Client: The target is the DUF1311 domain-containing protein from Azospirillum.

Target sequence: MTTRTRTVRWMAGTALLSVTLCATVGTGQAADGPGLAQRVLAQPAEPRPKDCDANMLSLKICAAAEFRQADKALNTAYQAARKEMPDDKARALLLDAQRAWLKYRDAMCEWEGDGLYRDGSMSGLVILNCLTRVTTEQAKALDNAIKP

Starting minibinder: DPSSEIRDLFQRLKAALSDGNDEQAQSIMARLLFALVRAVRAASEDDESSDESAASRRAWHRDLQQLISAVDGGDLRSFRAAARRLRQRLESD

Consultant: All structures and binding effects discussed here are predictions, not measurements.

Client: What does Q to R at position 24 of the binder do?

Consultant: It is predicted to boost binding. On helix 2, Q24 hydrogen-bonds to the target's D51. Arginine turns that into a salt bridge while keeping the backbone hydrogen bond with target A54, and the binder's E23 now touches target N55. A positive charge probably suits this acidic loop. This variant becomes the parent sequence.

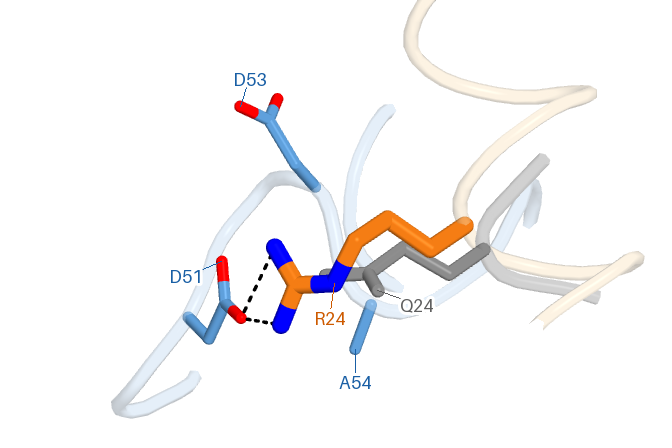
Q to R at position 24, with the old side chain gray, the new one orange, and target D51, D53 and A54 blue. Throughout, dashed lines are the polar contacts of just the one model drawn; some don't hold up in repeat predictions, and the text doesn't count them.

Client: How about R to W at position 41 with D to L at position 72?

Consultant: That variant is predicted to bind far worse. In the parent sequence, R41 forms a salt bridge with target E112, and D72, on helix 3, hydrogen-bonds to target S121. The hydrophobic replacements are poorly equipped for those roles, but no reliable binding arrangement emerges, and neither substitution can be blamed alone.

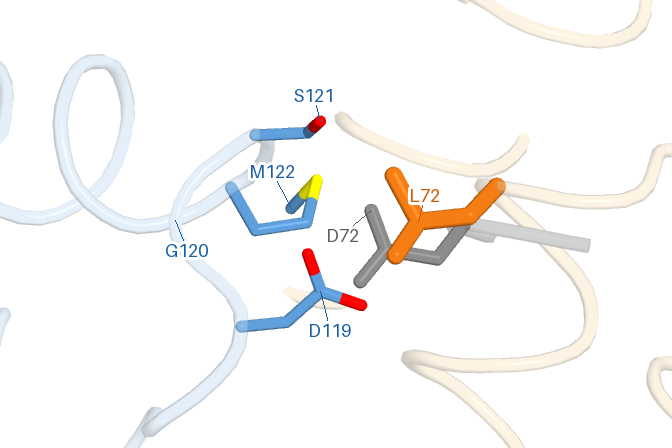
D to L at position 72, with target D119, S121 and M122.

Client: And Q to M at position 26?

Consultant: This is computed to be unfavorable. Q26, on helix 2, rests against the target's M56, whereas methionine only grazes it and the binder shifts. The looser fit may outweigh any benefit of a more hydrophobic side chain.

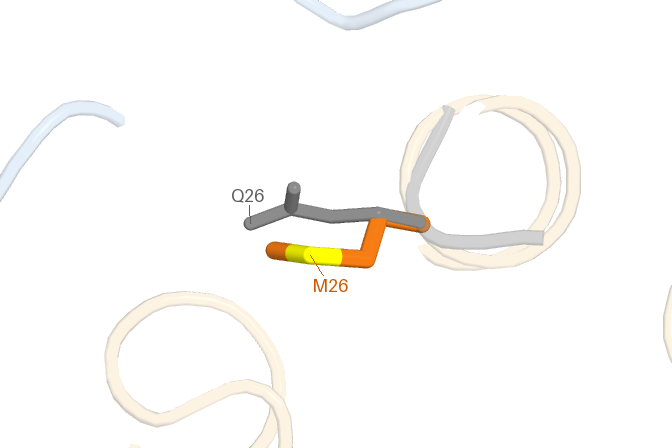
Q to M at position 26, with the earlier binder superimposed on the new arrangement.

Client: What happens with E to S at position 23?

Consultant: Predicted binding is essentially unchanged. The binder moves, but either side chain at this helix 2 site lies against target N55, suggesting that the contact needs neither glutamate's charge nor its length. The parent sequence keeps E23.

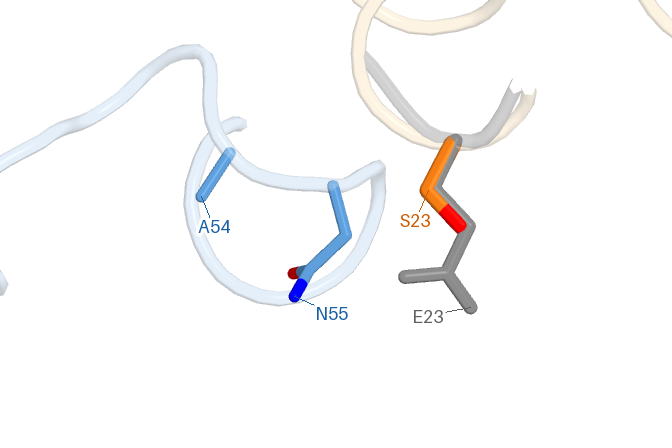
E to S at position 23, beside target A54 and N55.

Client: What about V to I at position 37?

Consultant: The variant is predicted to bind better. V37, on helix 2, has no lasting contact with the target, while isoleucine, one carbon larger, reaches the target's Y117. The binder shifts, and its A30 and F34 lose touch with target M122, but hydrophobic packing against the tyrosine plausibly more than compensates. I37 joins R24 in the parent sequence.

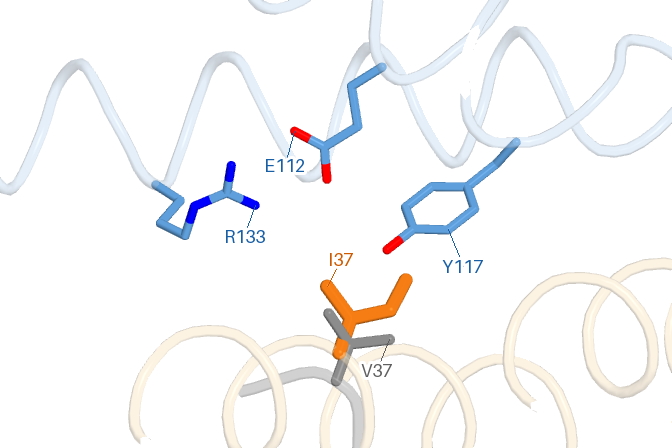
V to I at position 37, with target E112, Y117 and R133.

Client: How does S to Y at position 27 fare?

Consultant: It is predicted to diminish binding sharply. S27, on helix 2, nestles against target D53 and N55 and hydrogen-bonds to the backbone of N55 and M56. With tyrosine, the binder cannot be placed with any certainty. A bulky ring probably has no room so near the target's main chain.

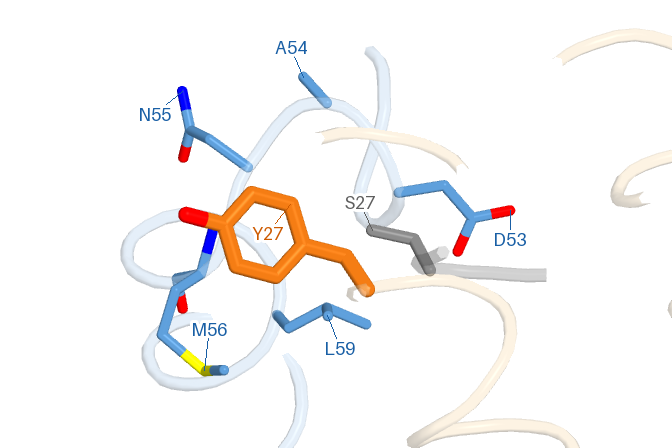
S to Y at position 27, with target D53, N55, M56 and L59.

Client: Suppose R to Q at position 12 comes with A to Q at position 30?

Consultant: The pair is computed to be highly unfavorable. R12, on helix 1, forms a salt bridge with target D53, and A30, on helix 2, sits against target M56. The substitutions remove the charge from one site and add polar bulk to the other. Either could be responsible, and there is no dependable structure of the complex to distinguish them.

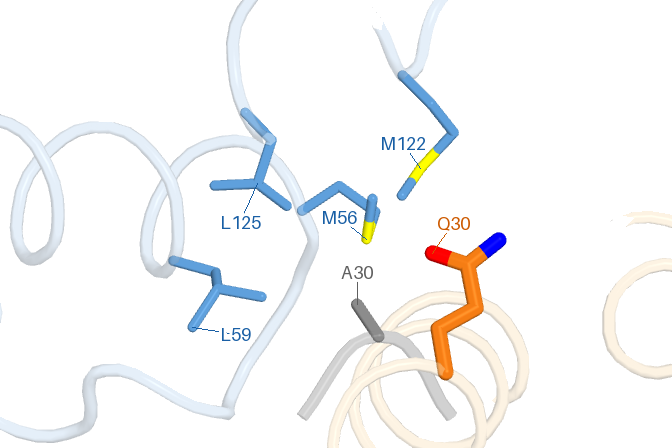
A to Q at position 30, overlaid on the parent sequence's arrangement, with target M56, L59, M122 and L125.

Client: What does R to K at position 24 do?

Consultant: This variant is predicted to bind about as well. Lysine preserves the salt bridge to target D51 and the backbone hydrogen bond with A54, and also touches D53. Positive charge therefore seems to matter more than which residue supplies it. R24 stays.

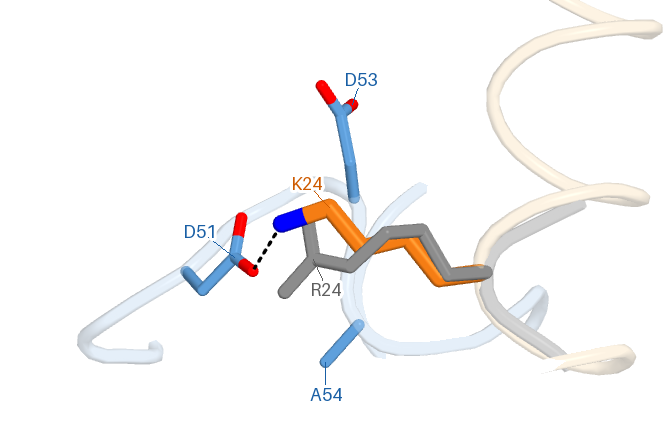
R to K at position 24, with target D51, D53 and A54.

Client: And S to Q at position 27?

Consultant: Much worse binding is predicted. Serine's close fit against the target loop gives way to a complex with no clearly defined arrangement. Glutamine is flexible and can form hydrogen bonds, yet it fares like tyrosine, which points to size as the likely problem.

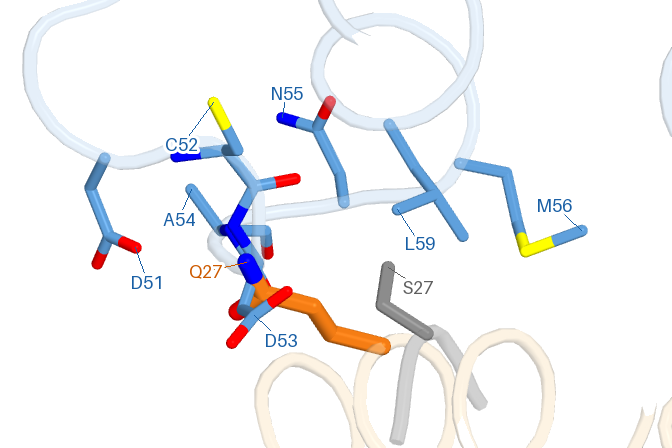
S to Q at position 27, overlaid on the parent sequence's arrangement, with target D53, A54, N55 and M56.

Client: How about A to M at position 30?

Consultant: The substitution is computed to be strongly unfavorable. Alanine touches only target M56, while methionine also reaches M122 and L125. However, the binder's D72 loses a hydrogen bond to target S121. The longer side chain may wedge into this hydrophobic patch and disturb its neighbors, though the contacts do not fully explain so large a loss.

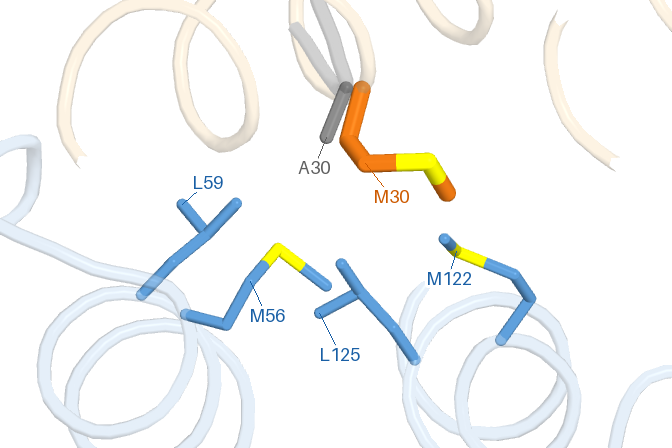
A to M at position 30, with target M56, L59, M122 and L125.

Client: What happens with R to Y at position 31?

Consultant: It is predicted to diminish binding greatly. R31, on helix 2, lies along target D53 and L59 and forms a salt bridge with D53. The tyrosine variant has no trustworthy placement on the target. Presumably a rigid, neutral ring cannot replace a side chain that offers both packing and a charged tip.

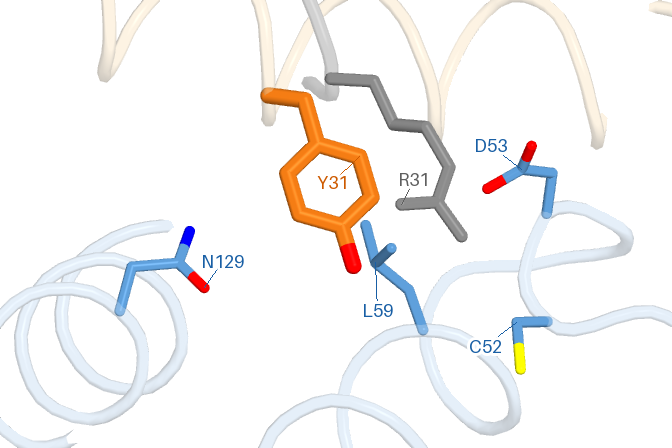
R to Y at position 31, with target C52, D53, L59 and N129.

Client: What about F to H at position 34 with L to V at position 64?

Consultant: The variant is predicted to bind far worse. F34, on helix 2, presses against target L125, V126 and N129. Histidine gains a hydrogen bond to target E112 but gives up L125. On helix 3, the shorter valine loses leucine's contact with target Y117, and contacts around the binder's S27, A30 and R31 rearrange too. Reduced hydrophobic packing is a plausible cause, with each substitution's share unknown.

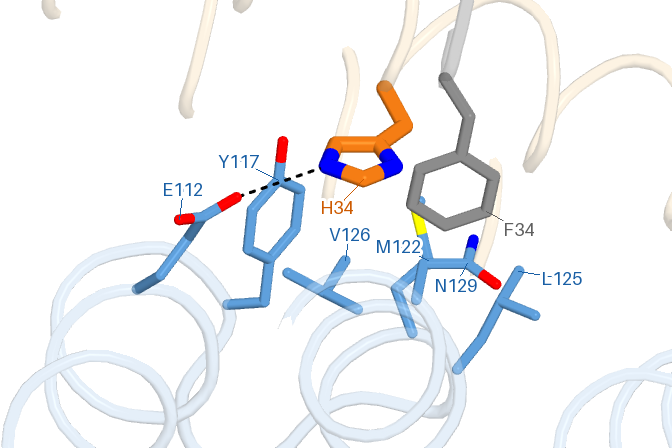
F to H at position 34, with target E112, L125, V126 and N129.

Client: And H to W at position 61?

Consultant: That is predicted to diminish binding. H61, on helix 3, hydrogen-bonds to target Y117. Tryptophan instead leans on target L116 and Y117, while the binder's L64 loses Y117 and its S27 changes hydrogen-bond partners. The larger ring seems a poor trade for the original bond and neighboring packing.

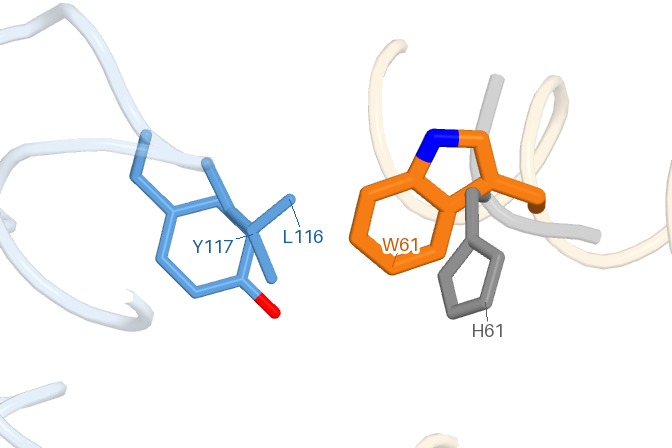
H to W at position 61, beside target L116 and Y117.

Client: How does S to A at position 27 fare with S to I at position 69?

Consultant: Together they are computed to be favorable. Alanine stays against target D53 and N55 without serine's hydrogen bonds, consistent with small size mattering more than polarity here. On helix 3, S69 has no persistent target contact, and isoleucine only brushes target D119. These contacts do not clearly explain the gain, and neither substitution can take sole credit. Both enter the parent sequence.

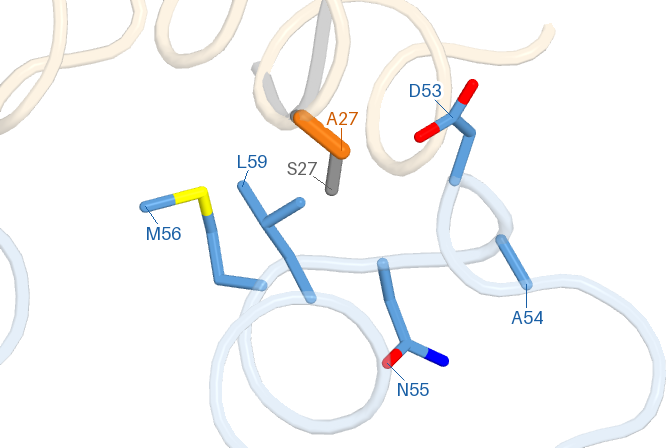
S to A at position 27, with target D53, N55, M56 and L59.

Client: What does D to A at position 93 do?

Consultant: The computed effect is roughly neutral. This residue ends the binder's chain, and neither version makes steady contact with the target, which probably explains why its charge matters little. D93 is retained.

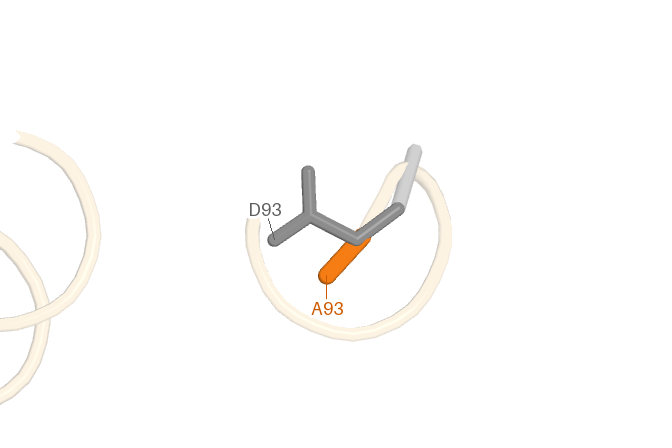
D to A at position 93, with no target residue near enough to show.

Client: How about R to H at position 31 with I to M at position 68?

Consultant: This variant is predicted to bind worse. Histidine hydrogen-bonds to target D53 but loses arginine's salt bridge and its contact with L59. On helix 3, I68 spans target Y117, D119 and M122, whereas methionine keeps only Y117. The binder's L64 also lets go of Y117, and its Q65 loses a hydrogen bond to the backbone of target R118. New contacts elsewhere, including binder F34 with target M122, apparently fail to compensate. Either substitution could be the cause, and neither is kept.

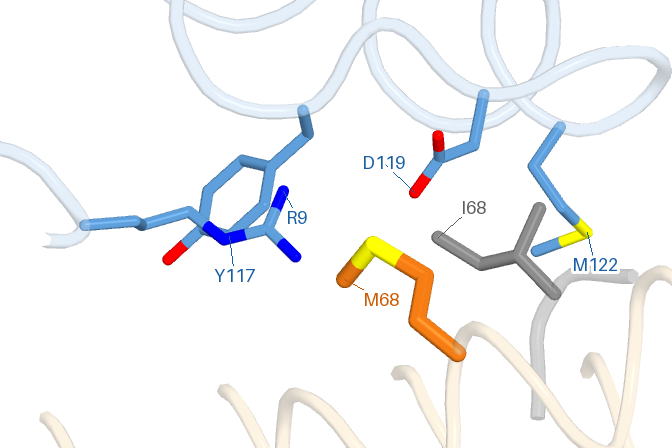
I to M at position 68, with target Y117, D119 and M122.

Client: Which design comes out best overall?

Consultant: It combines Q to R at position 24, S to A at position 27, V to I at position 37 and S to I at position 69. It is predicted to bind far better than the starting design, with a confidently modelled interface.

Final sequence: DPSSEIRDLFQRLKAALSDGNDERAQAIMARLLFALIRAVRAASEDDESSDESAASRRAWHRDLQQLIIAVDGGDLRSFRAAARRLRQRLESD

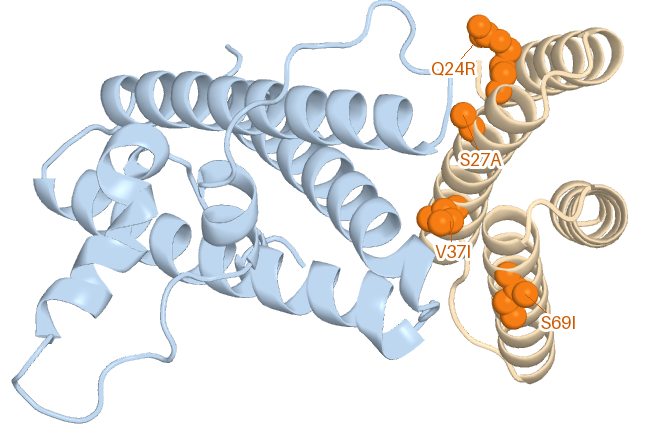
The final complex, with the target pale blue, the binder pale orange, and side chains that differ from the start as orange spheres.

Client: So what does this target want from a binder?

Consultant: The predictions favor positive charges facing its acidic residues: binder R or K at position 24 for target D51, R12 and R31 for D53, and R41 for E112. The evidence for R12 and R41 is less direct, because each changes only alongside another substitution. Small side chains are preferred where helix 2 approaches closely, with alanine or serine at position 27 and alanine at 30, while glutamine at 26 suits target M56.

They also favor well-fitted hydrophobic side chains: binder F34 against target L125 and V126, and I37, L64 and I68 around target Y117. Of these, only I37's benefit is isolated, and its Y117 contact is not evident in the final complex. Binder V71 and D72 cover target M122, while H61 and Q65 supply hydrogen bonds to target Y117 and the R118 backbone.

The predictions argue against bulk at positions 27 and 30, removing the salt-bridging charges, and trading H61's hydrogen bond for a larger ring. Touching more of the target does not by itself improve predicted binding.